# Fitting a minibinder to a helical face of a BON domain-containing protein

The site on this BON domain-containing protein from Actinomycetes poses a problem of mixed chemistry. Along one helix, small alanines and larger hydrophobic side chains lie among lysine, arginine and acidic residues. A binder must cover the nonpolar surface while leaving the charges access to water or a partner.

Target sequence: MLDALPVTDIGKPYKLTLRADATRRAIAEALAPFNGVTVDAVIEDGTVVAIVTLMSEVDKTRVTATLSRYTVPFRLTFQGNS

Starting minibinder, 77 residues: NPPPPPSSADEEAELERLKKLLDAIFDGLKDGKFKREDLDRYQDFLKTAKSPDVRELGEDLLGIILPLVEDYLAKQA

Structure prediction before any mutation:
Amino acid sequence: MLDALPVTDIGKPYKLTLRADATRRAIAEALAPFNGVTVDAVIEDGTVVAIVTLMSEVDKTRVTATLSRYTVPFRLTFQGNS
Amino acid sequence: NPPPPPSSADEEAELERLKKLLDAIFDGLKDGKFKREDLDRYQDFLKTAKSPDVRELGEDLLGIILPLVEDYLAKQA
């Protein structure tokens, strides 16, 4: 799929993928000062949500404060949570 | 080389351009080489994009990256 998109509703799946990728990269950049933070992005009901995995609850307050300036939906999880 | 489908090929090309402009911004923020021109090229593309869906997506993505850009520029002051 190097330079072609799916034909049916061609922009919709790619647009969500771009939005998810941009969300993941933006949050990862914002959280670059934190150690051991993993960022992913998922599509839930047509909306992109950042999934931020922390190694410890110690960083929870600082990560939340950092992300409060970005109007991006996010969910915090902790390593060891399934 | 058959001619590309008119509307899907145009939108596909615009989406690829949008992705490249996004990559340039994110790469610059990560490398510490971001310049206002990177943002200007992104915004100029939105003004000229023909697909309303591409423009809408690009504006939404701009809203996501603006806090990063503003923080980056504030740190350089």

All structures and outcomes here are computed predictions, with no affinity measurements behind them. Each variant is made from, and compared with, the best design so far, called the template. Target residues are always labelled as such; all others belong to the binder, which meets the site with helices 1 and 3.

## Helix 1 and its neighbors

The first variant combines S8P, E16F and K47R. In helix 1, Ser8 rests against target Ile10 and Glu16 grazes target Tyr14, while Lys47 in helix 2 has no stable contact. For this combination, predicted binding is steady, and the template stays. None of the new side chains settles on the target, so an aromatic ring near target Tyr14 does not guarantee packing.

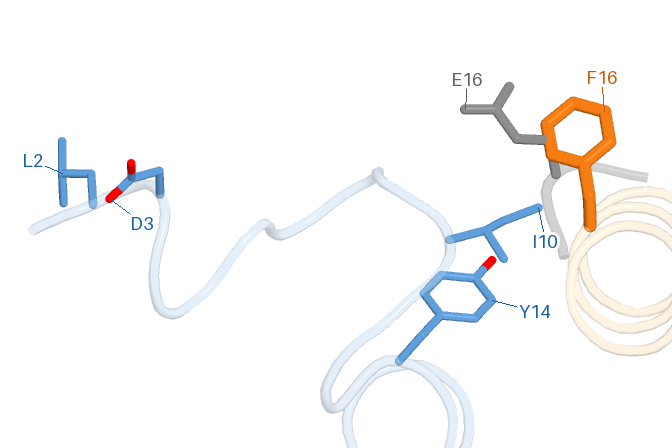
E16F is shown near target Ile10 and Tyr14, with the old side chain gray, the new one orange and target residues blue. The close-ups each come from a single predicted structure, whose polar contacts are dashed; the text follows the consensus of the predictions, so the two can differ.

Next come E12K, K19Q, D23S and D53P. Glu12 has no lasting contact, Lys19 lies against target Leu18, Asp23 pairs with target Arg25 near the like-charged target Asp21, and Asp53 in helix 3 pairs with target Lys15. Once these changes are in place, the binder is predicted to bind about as before, so they are not kept. Gln19 hydrogen-bonds to target Tyr14 and Ser23 to target Arg25, perhaps offsetting the lost salt bridges.

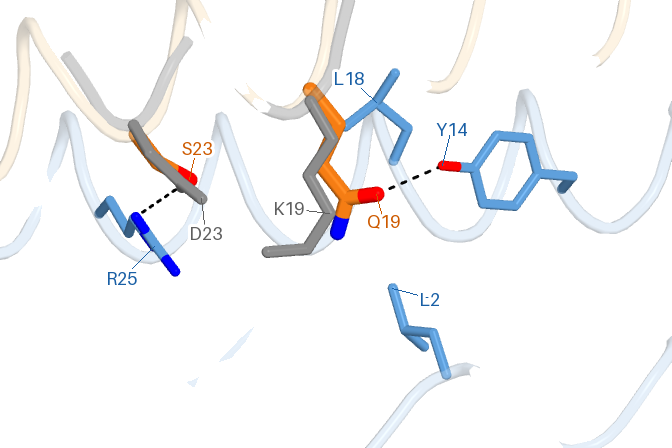
K19Q and D23S are shown with target Tyr14, Leu18 and Arg25.

L15Q, K19F and D23E alter Leu15, which sits against target Tyr14 and Lys15, along with the same Lys19 and Asp23. The predicted effect is a probable impairment, and the template stays. Glu23 still pairs with target Arg25, but Phe19 leaves target Leu18 and Gln15 leaves target Lys15, whose salt bridge with Glu11 shifts to Glu56. Reduced nonpolar packing is a plausible cause.

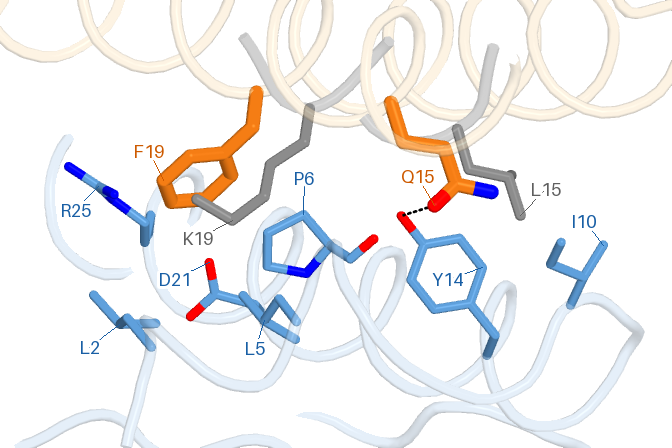
L15Q and K19F are shown with target Ile10, Tyr14, Asp21 and Arg25.

F26W, L29N, D53W and I64F span both contact helices. Phe26 covers target Ala22, Arg25 and Ala26, while Leu29, Asp53 and Ile64 meet target Glu29, Lys15 and Val72, respectively. This variant is predicted to engage the target far less strongly than the template does, and is discarded. No reliable bound arrangement emerges. Three enlarged side chains may crowd the interface, though none can be singled out.

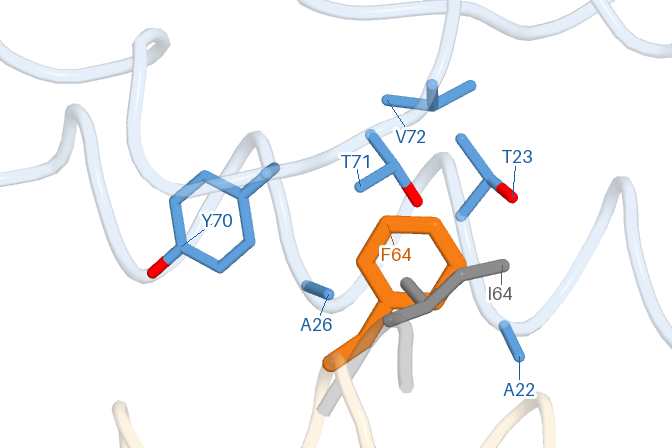
I64F is shown with target Ala22, Thr23, Tyr70 and Val72.

## Around target Ile10 and Tyr14

S8P and E16F return, now with E12M and D27N. Ser8 touches target Ile10, Glu16 skims target Tyr14, Glu12 has no partner, and Asp27 forms a salt bridge with target Arg25. It seems that these changes, placed in the template, are favorable to predicted binding, and all four are carried forward.

Met12 and Phe16 both settle against target Tyr14, Asn27 hydrogen-bonds to target Arg25, and Pro8 makes no stable contact. Since Phe16 found no partner earlier, methionine may help it form a shared hydrophobic patch, although the change at position 27 could also contribute.

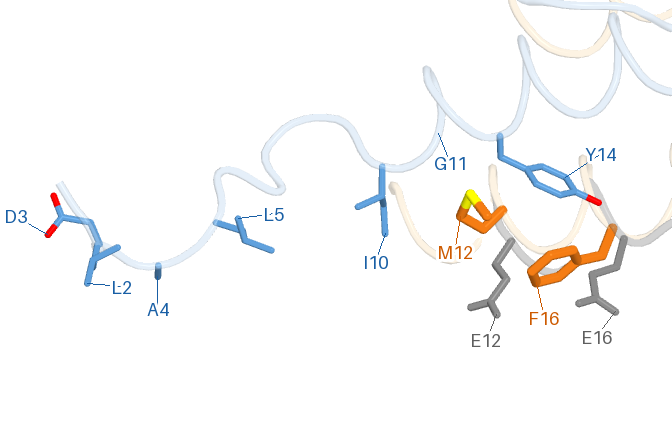
E12M and E16F are shown with target Ile10, Gly11 and Tyr14.

The next variant carries E11V, K20R and I65P. Glu11 pairs with target Lys15, whereas Lys20 and Ile65 have no lasting target contact. For this set, predicted binding is higher, and it becomes the template. Val11 trades the salt bridge for packing against target Ile10, which Pro8 now also reaches, and Pro65 brushes target Ala26. Leu61 shifts from target Ala22 to target Leu18, so a small repositioning may matter as much as any single contact.

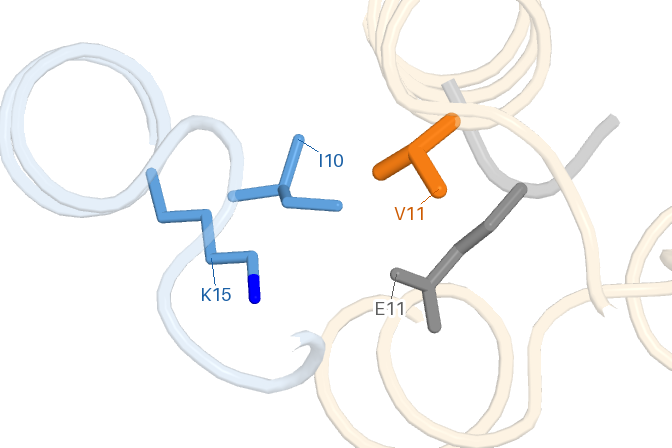
E11V is shown with target Ile10 and Lys15.

## Across target Ala22 and Ala26

F26H, N27R and L61K change the middle of the interface. Phe26 covers target Ala22, Arg25 and Ala26, Asn27 hydrogen-bonds to target Arg25, and Leu61 contacts target Leu18 and Arg19. Once they are introduced, the binder is expected to bind far more loosely, and the template stays. No dependable complex is obtained. Positive charges beside the target's arginines and a more polar ring over its alanines are both plausible liabilities.

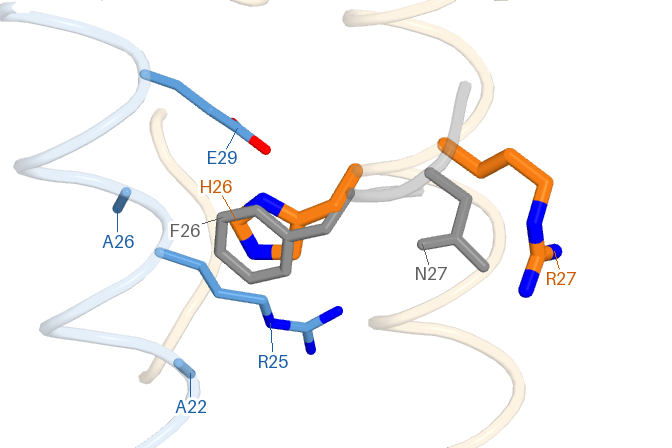
F26H and N27R are shown with target Ala22, Arg25, Ala26 and Glu29.

F26Y, L61D and L68Y revisit Phe26 and Leu61 and add Leu68, which nestles among target Ala26, Glu29, Ala30 and Tyr70. The prediction is a probable impairment, and a large one, so the variant is dropped. Its placement on the target is too uncertain to read. Burying hydroxyl groups or a carboxylate without partners is generally costly, which may apply here.

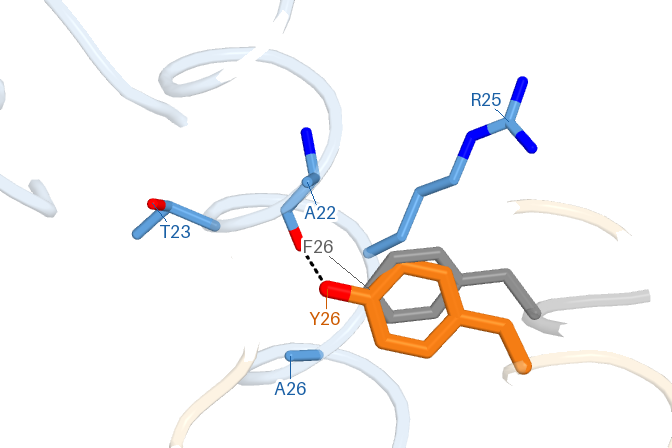
F26Y is shown with target Ala22, Thr23, Arg25 and Ala26.

F16L, F26W and K30R replace Phe16 on target Tyr14, Phe26 over the target's alanines, and Lys30, which just reaches target Glu29. The modelled variant engages the target far less strongly than the template does, and is set aside. Leu16 keeps its contact, but Trp26 shifts from target Ala22 toward target Glu29, Ile64 loses its packing, and Arg30 approaches the like-charged target Arg25. Both bulk and repulsion may contribute.

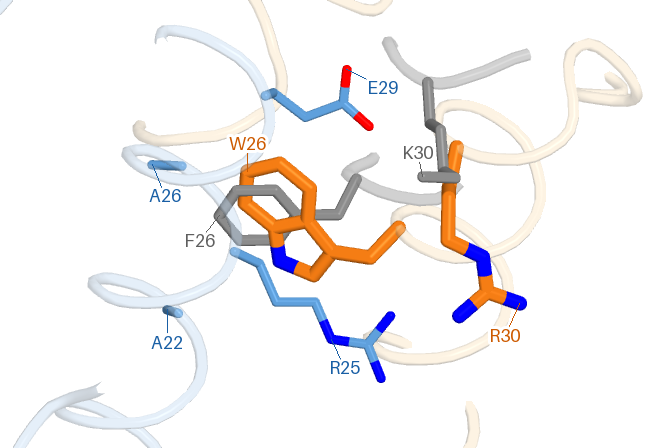
F26W and K30R are shown with target Ala22, Arg25, Ala26 and Glu29.

## Helix 3 and the surface near target Tyr70

F16L now comes with D60E and P67V. Phe16 lies on target Tyr14, Asp60 pairs with target Arg19, and Pro67 rests against target Arg69 and Tyr70. These changes seem unfavorable to predicted binding, and the template stays. All three new residues keep those partners, although Asp53 loses target Thr8 and Leu61 loses target Leu18. The contacts offer no clear explanation.

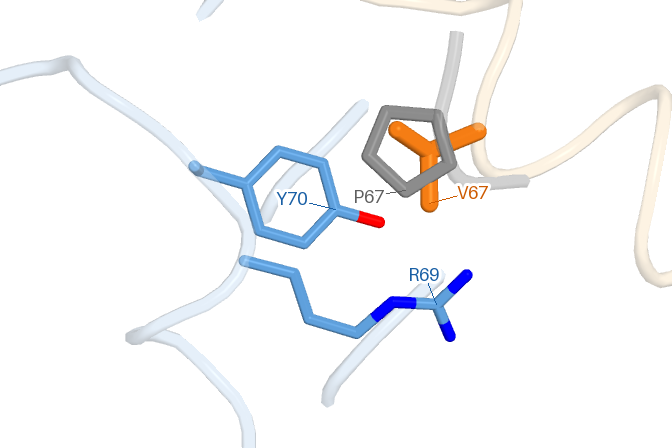
P67V is shown with target Arg69 and Tyr70.

M12L, L68R and E70V replace Met12 on target Tyr14, Leu68 between the target's helix and its Tyr70, and Glu70, which skims target Arg69. For this trio, computed binding is much lower, and nothing is kept. Arg68 gains a salt bridge with target Glu29 but gives up the leucine's packing, while Leu12 and Val70 hold no contact. The new charge pair probably cannot repay the lost hydrophobic cover.

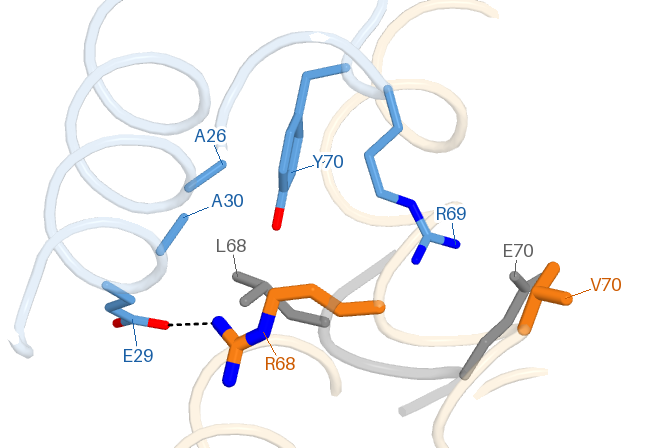
L68R and E70V are shown with target Ala26, Glu29, Arg69 and Tyr70.

F26I, D53N and P67A alter Phe26 over the target's alanines, Asp53 at target Thr8 and Lys15, and Pro67 at target Arg69 and Tyr70. With these in place, the binder is predicted to bind far more loosely, so the template stands. Ile26 retains only target Arg25, Ala67 retains only target Tyr70, and Asn53 loses the salt bridge. Contacts thin at all three sites, so the cost may be shared.

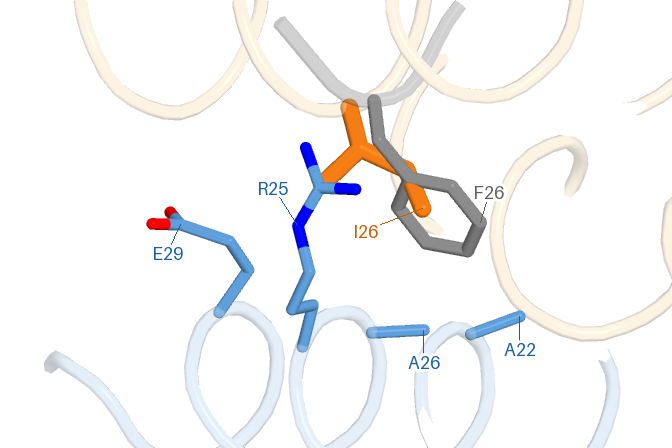
F26I is shown with target Ala22, Arg25, Ala26 and Glu29.

## Along the length of the target helix

P8I, N27E and L61I replace Pro8 on target Ile10, Asn27 at target Arg25, and Leu61 on target Leu18 and Arg19. The computed result is a probable wash, leaving the template unchanged. Both isoleucines preserve the packing, while Glu27 only brushes target Arg25. Position 61 appears to accept another aliphatic side chain of similar size.

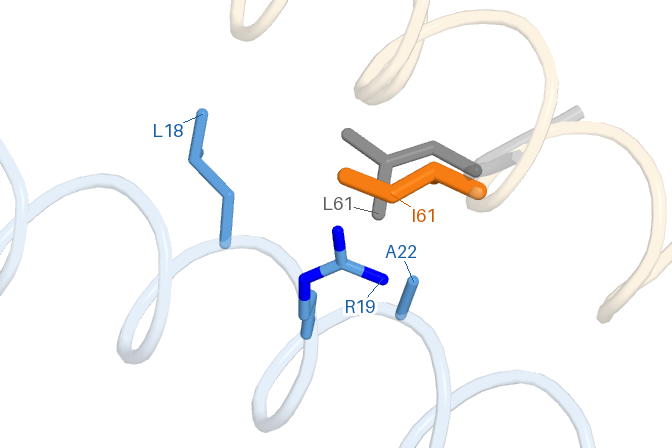
L61I is shown with target Leu18, Arg19 and Ala22.

Another variant combines L15F, L22A, L57F and E70N. Leu15 contacts target Tyr14 and Lys15, Leu57 meets target Lys15, and Leu22 and Glu70 graze target Ala22 and Arg69, respectively. It is predicted to engage the target about as strongly as the template does, and is not kept. Phe15 adds target Gly11 and Phe57 adds target Leu18, but Leu61 loses its packing, and Ala22 and Asn70 hold no contact. Gains and losses may cancel.

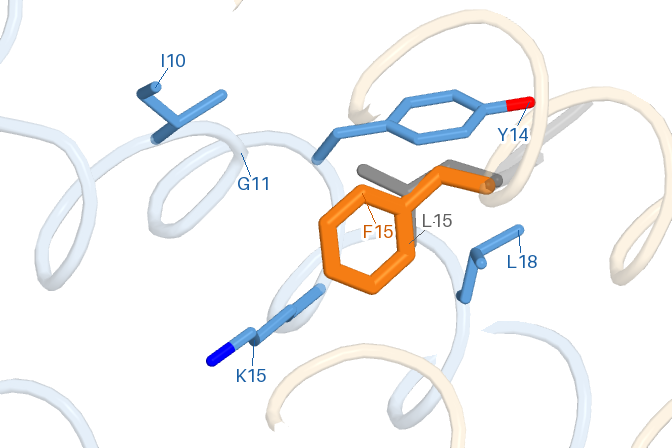
L15F is shown with target Gly11, Tyr14 and Lys15.

P8V, F16L and F26L replace Pro8 on target Ile10, Phe16 on target Tyr14, and Phe26 on target Ala22, Arg25 and Ala26. They seem inconsequential for predicted binding, and the template stays. Val8 keeps its contact, Leu16 touches only lightly, and Leu26 reaches all the phenylalanine's partners. This suggests that fit matters more than aromaticity at position 26: leucine branches farther from the backbone than isoleucine and may sit better over the target's alanines.

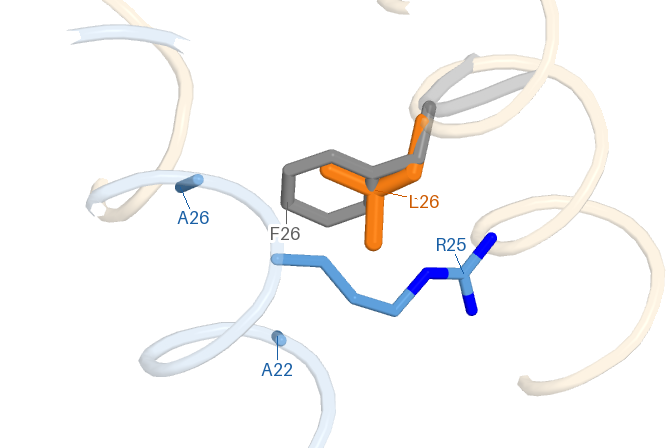
F26L is shown with target Ala22, Arg25 and Ala26.

L15R, F26W and K30R change Leu15 at target Tyr14 and Lys15, Phe26 over the target's alanines, and Lys30 beside target Glu29. For this variant, predicted binding is much lower, and it is discarded. Trp26 keeps its partners this time and Arg30 stays marginal, but Arg15 leaves target Lys15, and Pro8, Val11 and Met12 lose their packing. A positive charge near target Lys15 may dislodge the start of helix 1, though tryptophan remains suspect too.

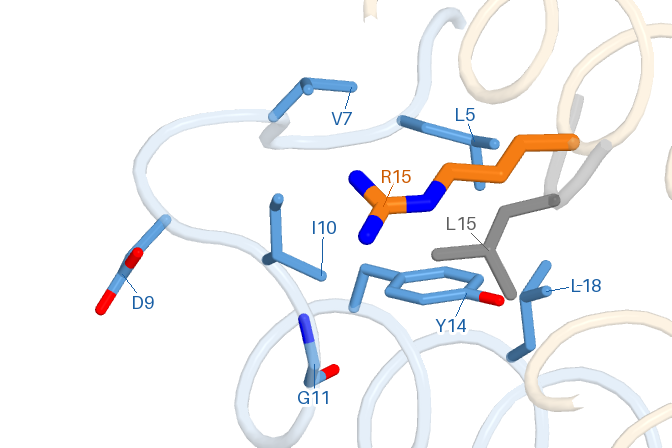
L15R is shown with target Ile10, Gly11, Tyr14 and Leu18.

V11E, D60E and Y72F replace Val11 on target Ile10, Asp60 paired with target Arg19, and Tyr72, which has no stable contact. Once these changes are made, the binder is predicted to bind more tightly, and the variant becomes the template. Glu11 restores the salt bridge with target Lys15 while Met12 takes over target Ile10. Glu60 both pairs with and lies along target Arg19, and Phe72 stays off the target.

Combining charge pairing with packing may explain the gain. However, D60E also appears in a variant predicted to be weaker, and no change is tested alone.

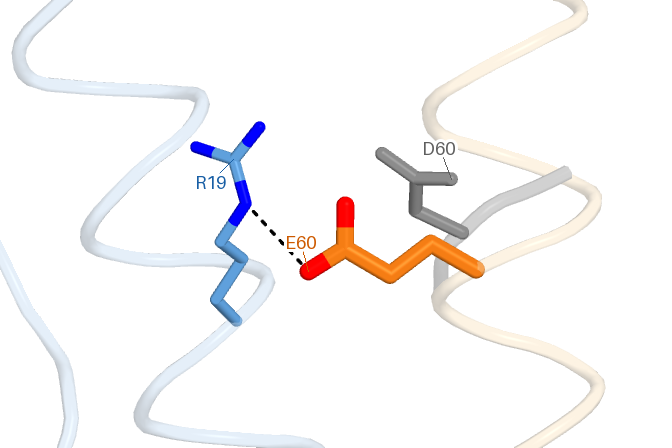
D60E is shown with target Arg19.

## The whole interface

This last template is the best design overall, with predicted binding far better than at the start. It carries S8P, E12M, E16F, K20R, D27N, D60E, I65P and Y72F, with position 11 back to glutamate.

Final sequence: NPPPPPSPADEMAELFRLKRLLDAIFNGLKDGKFKREDLDRYQDFLKTAKSPDVRELGEELLGIPLPLVEDFLAKQA

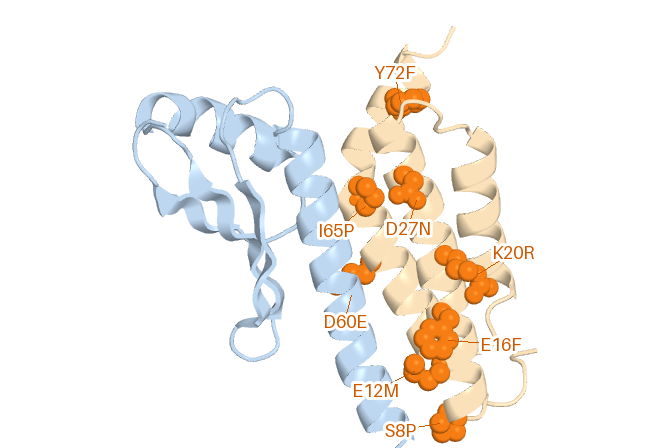
The final complex is shown with the target pale blue, the binder pale orange and side chains that differ from the start as orange spheres.

The predictions favor a closely fitted hydrophobic center: phenylalanine or leucine at 26, leucine or isoleucine at 61, and Ile64, Pro67 and Leu68 toward target Tyr70 and Val72. Around target Tyr14, they favor Met12 with Phe16, and leucine or phenylalanine at 15.

Around that nonpolar strip, they favor partners for the target's positive charges: Glu11 and Asp53 for target Lys15, Glu60 for target Arg19, Asp23 and the neutral Asn27 for target Arg25, and Asp71 for target Arg69.

Because the changes come in groups, each warning is an inference. The predictions argue against tryptophan, tyrosine, histidine or isoleucine at 26, polar or charged side chains at 15, a charge at 61, and arginine or tyrosine at 68. Overall, they favor salt bridges that leave the hydrophobic packing intact.